# Designing a minibinder for a periplasmic immunogenic protein

The target, a periplasmic immunogenic protein from Eubacteriales: MQYMNMNTIREKGQLSMNGVGTVRVKADLALLTVGVTTSNPDVQVAQVENSNTVNAIIISLTDYGIPKENINAYDVSINKKYDNISNELIAYEITTTLRIEITNIKNLGDIYSLAIENGANSNINISFTVSDTAPHYKDALLAATQDALDKGALIAKNLGIKLRPLPESIFENSTSIYSVSKRDVGYASSPYLSSGDLIVTAQVTVVFNTYI

The starting binder: MLSLNINFSKVSDDPEERLEQIEQAIELAEFFGLYDEESLKAWEKRFPNDKFIRGLLELLREAE

The predicted pose of the binder on its target:
Amino acid sequence: MQYMNMNTIREKGQLSMNGVGTVRVKADLALLTVGVTTSNPDVQVAQVENSNTVNAIIISLTDYGIPKENINAYDVSINKKYDNISNELIAYEITTTLRIEITNIKNLGDIYSLAIENGANSNINISFTVSDTAPHYKDALLAATQDALDKGALIAKNLGIKLRPLPESIFENSTSIYSVSKRDVGYASSPYLSSGDLIVTAQVTVVFNTYI
Amino acid sequence: MLSLNINFSKVSDDPEERLEQIEQAIELAEFFGLYDEESLKAWEKRFPNDKFIRGLLELLREAE
């Protein structure tokens, strides 16, 4: 049911503006992913060996000073291995994935060495990221909103139309976080690239009510 | 929480991707203590069958 009286006027025109905000942030966290694969004709033996190896890695890392809550074992899989010639089942392979959160990134090489020396043998991956994205996304979101507001005002002025002071709606569209490579640095005109720089992006859509 | 994702177990044959991998390897060199050929040889001797280290060292040597 719509209100139709002398004190309520429906807006006829709308102007929709997309806004983009970006914040550059240094990475403060490295994520090391390593895998432990064990193999045996007896699946139970492969599983016990896997558990023992995973535990040895965790102990070595905690003795090094990594908090246990920064080490997570997950994604256990079991695969069958067959002889290439006879095509007979010859072993079961158990793979456990470890994810290690590294707050002191300078220790990455030492931590990698400890993991490999204690039995990590597969699925090696290193990622750099930010431990707390919320404040950076908040800043990007405010910048995106202001970008849409500024563009809306500019377009309205050029067209000779007026905007109501308050937007009709603001939509929060999406966010993305990615690292900046040396090739991507040129948009800021800076010759310097920090290896840990990340871009936090927010996108909004602002809908204005317009009138003449 | 995704960021730069580095896996050197397979070094790319594509020139553009390989250039990116070289840049990543240079960035990692500091954190692995890879400052000169002596340090590269020490890591190679310590982990001769590690595919990630092999790829990392290959990329760093190419960057010279």

Every structure and binding outcome here comes from computation, not experiment.

## Round 1

What would you expect I6K+D50N to do to binding? Probably weaken it greatly: no reliable complex is predicted. In the template (the best design so far), binder Ile6 lies on a strand against target Ile126 and Phe128, while binder Asp50 hydrogen-bonds to target Tyr112. A charge on that greasy patch or an altered hydrogen bond could be responsible.

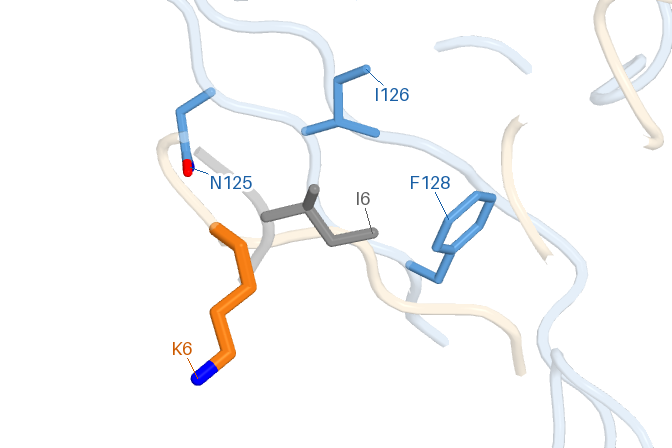
I6K overlaid on the earlier pose near target Asn125, Ile126 and Phe128, with the old side chain gray, the new one orange and target residues blue. Each close-up shows one of several predicted models, with close polar atoms joined by dashes; some don't hold up in repeat predictions, and the text doesn't count them.

## Round 2

How does L19I+D50N alter recognition of the target? Predicted recognition worsens sharply, with no dependable pose. The template's Leu19 rests against target Arg183. Both rounds containing D50N lose the pose, which casts suspicion on removing that charge, though it is never tested alone.

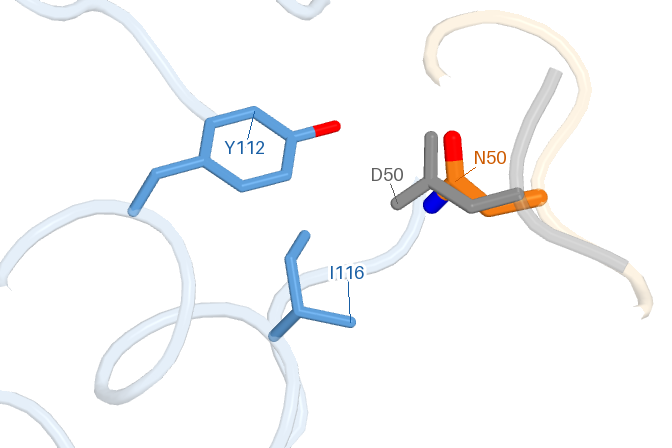
D50N overlaid on the earlier pose, beside target Tyr112 and Ile116.

## Round 3

Does F32M+R46K damage binding? It does; modelled binding suffers. Binder Phe32, on the first helix, touches target Leu108, Gly109, Tyr112 and Ile126, whereas methionine reaches only Gly109 and Tyr112. Binder Asp50 also stops packing against Tyr112. Since lysine preserves the binder's salt bridge to target Glu117, thinner packing is the likelier cause.

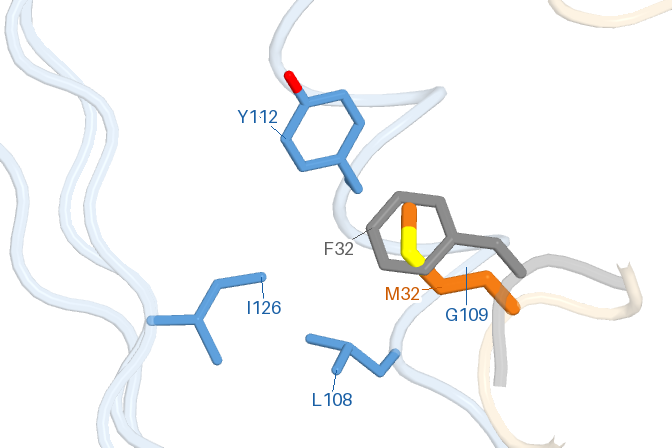
F32M among target Leu108, Gly109, Tyr112 and Ile126.

## Round 4

Would the S3D+R46M variant be predicted to bind more weakly or more strongly than the template? Far more weakly, most likely, as no convincing pose is computed. Binder Ser3 only grazes the target around Phe128. Methionine at 46, on the second helix, cannot form the salt bridge to target Glu117, a plausible cost.

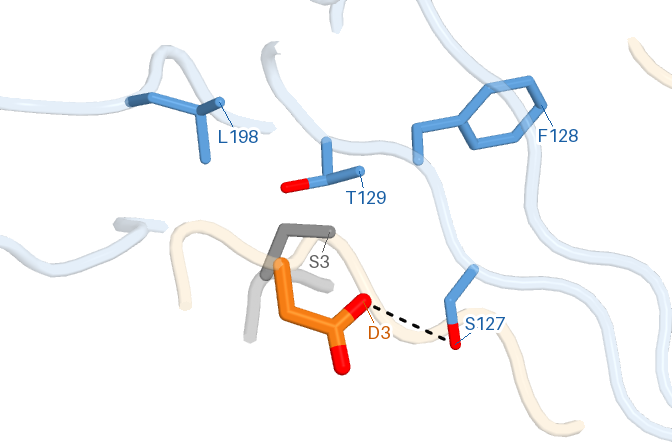
S3D near target Ser127, Phe128, Thr129 and Leu198.

## Round 5

Does L19N+E27I affect binding? It seems to: predicted binding improves, and this becomes the template. On the binder's first helix, Asn19 gives up leucine's contact with target Arg183, while Ile27 touches target Gly196 where glutamate touched Ser195. A nonpolar residue may sit better here, near target Phe128, but neither substitution is isolated.

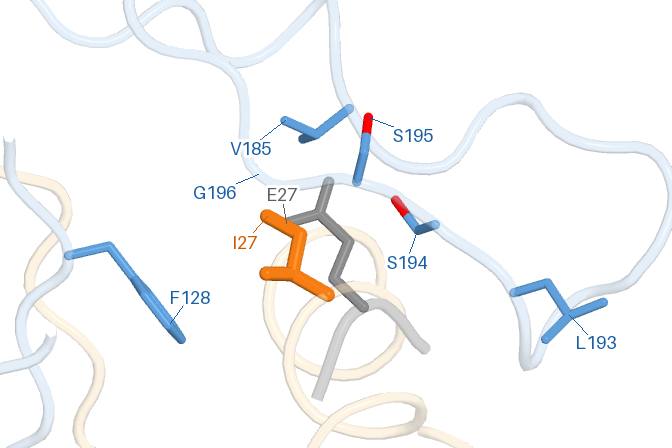
E27I near target Phe128, Ser195 and Gly196.

## Round 6

What should L4F+L28P do to predicted binding strength? Probably nothing, so the template stays. Binder Phe4 keeps the backbone hydrogen bond and packing with target Phe128, and trades target Val180 for Gly196 and Leu198. Binder Pro28 loses leucine's packing on target Ile126 and only brushes Phe128. Proline also tends to strain helices, so a gain may be masking a loss.

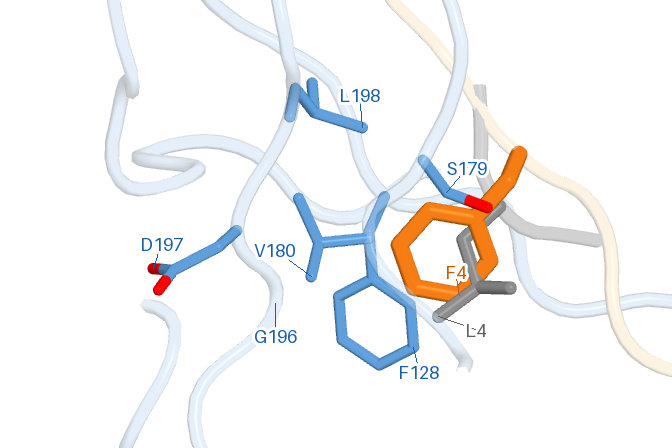
L4F near target Phe128, Val180, Gly196 and Leu198.

## Round 7

How does L2S+Y35H change recognition? Modelled recognition improves, and both substitutions are carried forward. Binder Leu2 packs against target Tyr178, which serine merely skims. Binder Tyr35 grazes target Tyr192, while histidine finds no lasting partner. Both loop positions lose contact, so the contacts do not explain the gain.

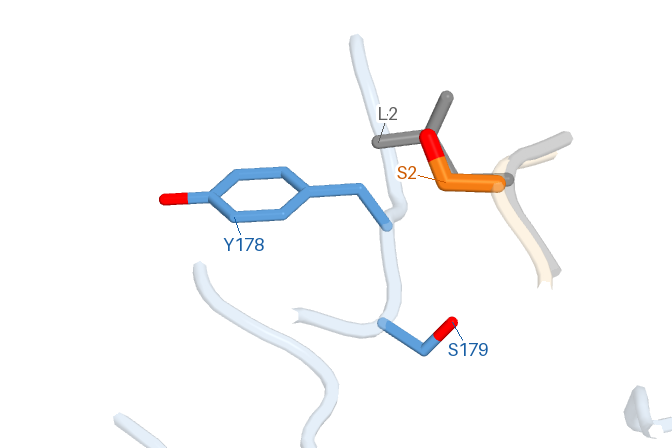
L2S beside target Tyr178 and Ser179.

## Round 8

Does N7R+R46Q harm binding? It does; predicted binding suffers badly, and no trustworthy pose remains. Binder Asn7 has only slight contact with target Ile124 and Asn125. Glutamine at 46, like methionine earlier, removes the charge facing target Glu117, again suggesting that the salt bridge matters.

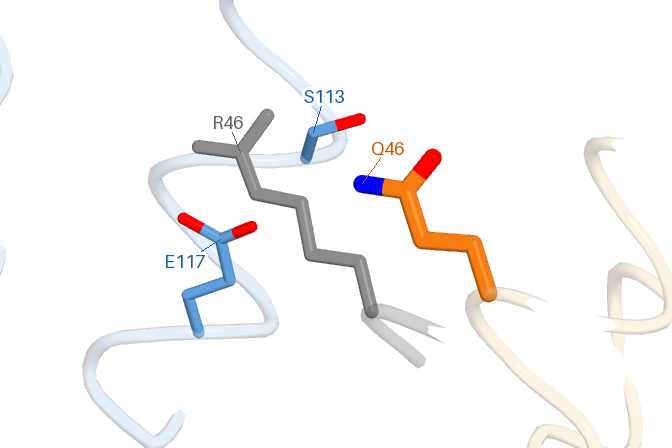
R46Q opposite target Ser113 and Glu117.

## Round 9

Would predicted binding be weaker or stronger with I6L+F47Y than with the template? Much weaker, most likely. Binder Leu6 retains target Ile126 and Phe128 but loses a backbone hydrogen bond to Asn125. Binder Tyr47 keeps phenylalanine's packing on target Ser113, Ile116 and Glu117, adding hydrogen bonds to Ser113 and Glu117. However, the pose shifts, separating binder Ile27 from target Phe128 and binder Trp43 from target Gly109. The new bonds may come at the expense of overall fit.

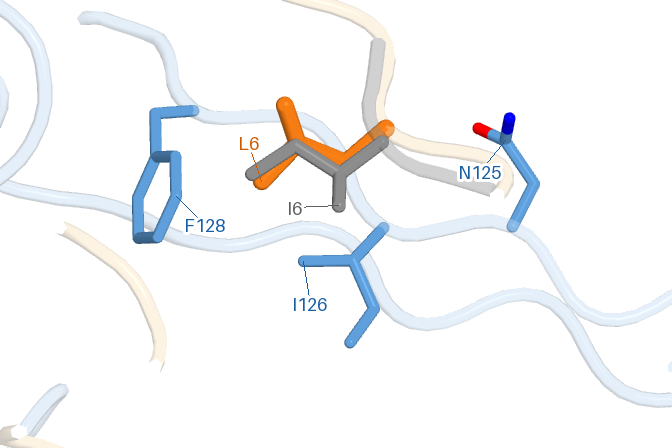
I6L beside target Asn125, Ile126 and Phe128.

## Round 10

Does F31M+F52A affect binding? It seems to: predicted binding weakens drastically, leaving no credible pose. The template's Phe31, on the first helix, nestles against target Ile105, Leu108, Phe128 and Ser195. Its Phe52, on the third, covers target Tyr112, Ile124 and Ile126. Removing both rings probably leaves these hydrophobic patches underfilled.

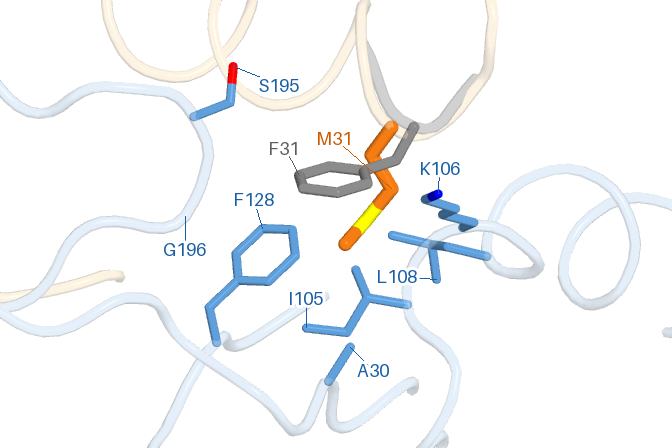
F31M overlaid on the earlier pose, near target Ile105, Leu108, Phe128 and Ser195.

## Round 11

What would you expect from E23K+F31I? Much weaker binding is predicted. Binder Glu23 lies against target Lys182 and Arg183; lysine, perhaps repelled, touches Val185 instead. Binder Ile31 keeps target Leu108 and Phe128 but loses Ile105, Ser195 and the backbone hydrogen bond to Gly109. Binder Ile27 and Trp43 also shed contacts. Either substitution could be responsible.

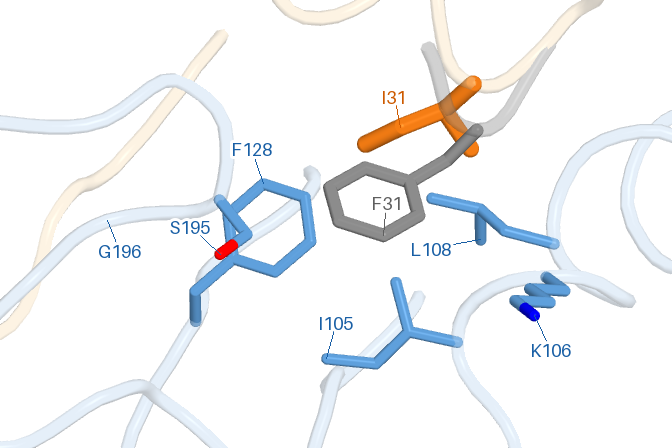
F31I near target Ile105, Leu108, Phe128 and Ser195.

## Round 12

How does N19L+F52L alter recognition? Predicted recognition worsens markedly. Neither residue at 19 holds a steady target contact, and binder Leu52 still touches target Tyr112, Ile124 and Ile126. Elsewhere, binder Ile6 loses its hydrogen bond to target Asn125, and binder Ile27 leaves target Phe128. Leucine may fill the patch less well than a ring, although reverting position 19 could contribute.

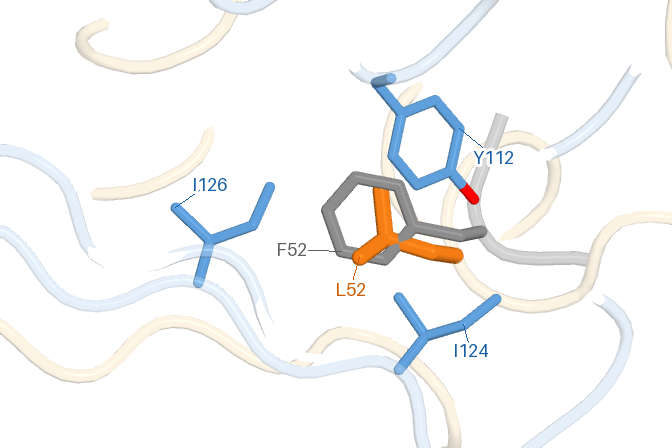
F52L against target Tyr112, Ile124 and Ile126.

## Round 13

Does I6Y+E23V damage binding? It does; computed binding suffers. Binder Tyr6 keeps target Ile126 and Phe128 but loses the Asn125 hydrogen bond, and binder Ile27 again leaves Phe128. Binder Val23 touches target Leu193 instead of Lys182 and Arg183. Losing the acid beside those basic residues may be the cost, as may tyrosine's hydroxyl on a nonpolar patch.

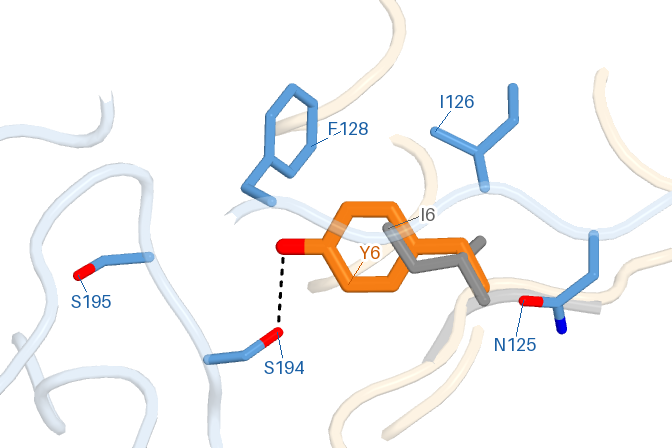
I6Y near target Asn125, Ile126 and Phe128.

## Round 14

Would the S2L+N19R variant be expected to bind more weakly or more strongly? Probably neither; predicted binding is roughly equal, and the template stands. Binder Arg19, like asparagine, has no stable target partner. Where serine only skims the surface, binder Leu2 makes a backbone hydrogen bond to target Thr129 and packs against Val130, Tyr178, Leu198 and Val200. Extra contact at this end brings no evident net benefit.

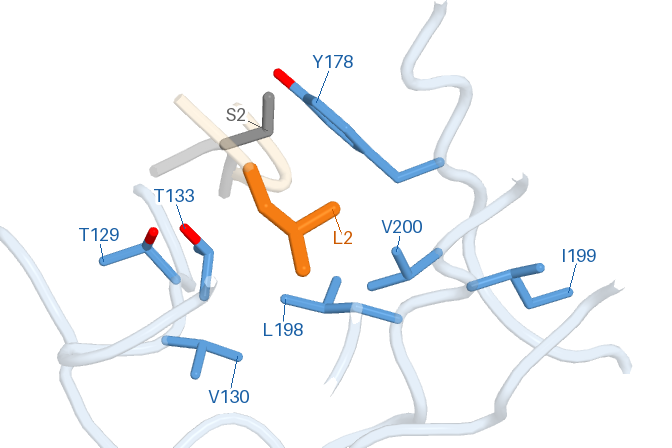
S2L near target Thr129, Val130, Tyr178, Leu198 and Val200, with the old binder overlaid on the new pose.

## Round 15

Does I6F+F31Y affect binding? It seems to: modelled binding improves, giving a new template. Binder Phe6 preserves the packing on target Ile126 and Phe128 and the backbone bond to Ile126. Binder Tyr31 retains target Ile105, Leu108, Phe128 and the backbone bond to Gly109. Their contacts with Asn125 and Ser195, respectively, disappear, as does binder Ile27's with Phe128. The rings may fill the space better, but the contacts alone do not explain the gain or apportion it.

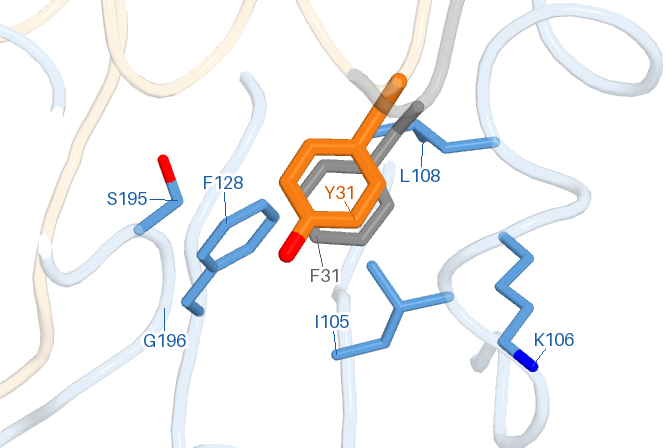
F31Y near target Ile105, Leu108, Phe128 and Ser195.

## Round 16

What should I27L+Y31L do to predicted binding strength? Probably weaken it greatly. Binder Leu27 still touches target Ser195, and binder Leu31 keeps tyrosine's partners. However, binder Leu4 loses its packing on target Phe128, and binder Ile26 loses target Pro191. Every nonaromatic replacement at 31 has accompanied a large predicted loss, suggesting that a ring helps seat the binder.

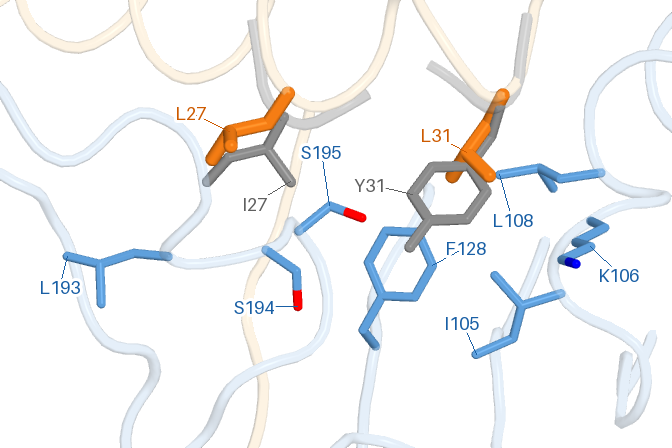
Y31L and I27L near target Ile105, Leu108, Phe128 and Ser195.

## The final design and what the target favors

The best design comes from round 15 and is predicted to bind far better than the start, with a confidently modelled interface. It carries L2S+I6F+L19N+E27I+F31Y+Y35H.

Its sequence: MSSLNFNFSKVSDDPEERNEQIEQAIILAEYFGLHDEESLKAWEKRFPNDKFIRGLLELLREAE

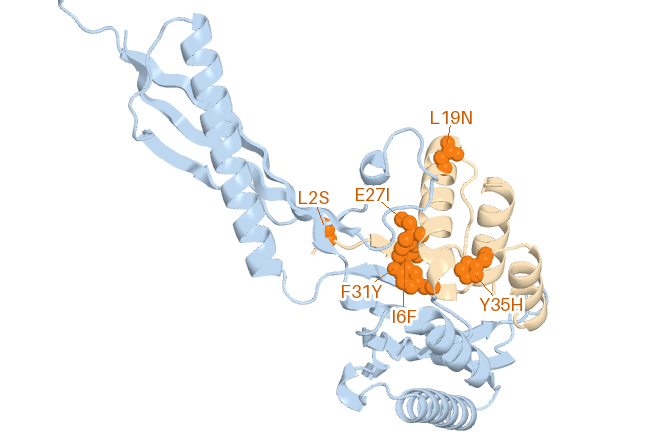
The final complex, with the target pale blue, the binder pale orange and side chains that differ from the start as orange spheres.

Substitutions were always paired, so preferences at single positions are inferences. The predictions favor a binder strand whose backbone pairs with target Phe128 and Ile126 through positions 4 and 6, with a hydrophobic side chain at each; the best design uses Leu4 and Phe6.

They also favor aromatic rings: tyrosine or phenylalanine at 31 against target Ile105, Leu108 and Phe128, and phenylalanine at 32, 47 and 52 around target Tyr112 and Ile116. Binder Trp43 and Ile53, never varied, add packing on Tyr112, and isoleucine appears to suit position 27.

Around this core, the models favor binder Arg46 opposite target Glu117, binder Glu23 opposite target Lys182, and binder Asp50 hydrogen-bonded to target Tyr112. Positions 2, 19 and 35 appear not to need close contact.

The predictions argue against removing those charges, placing lysine at 6, or trading rings for aliphatic side chains. Added hydrogen bonds, as with binder Tyr47, are no assurance of a better predicted fit.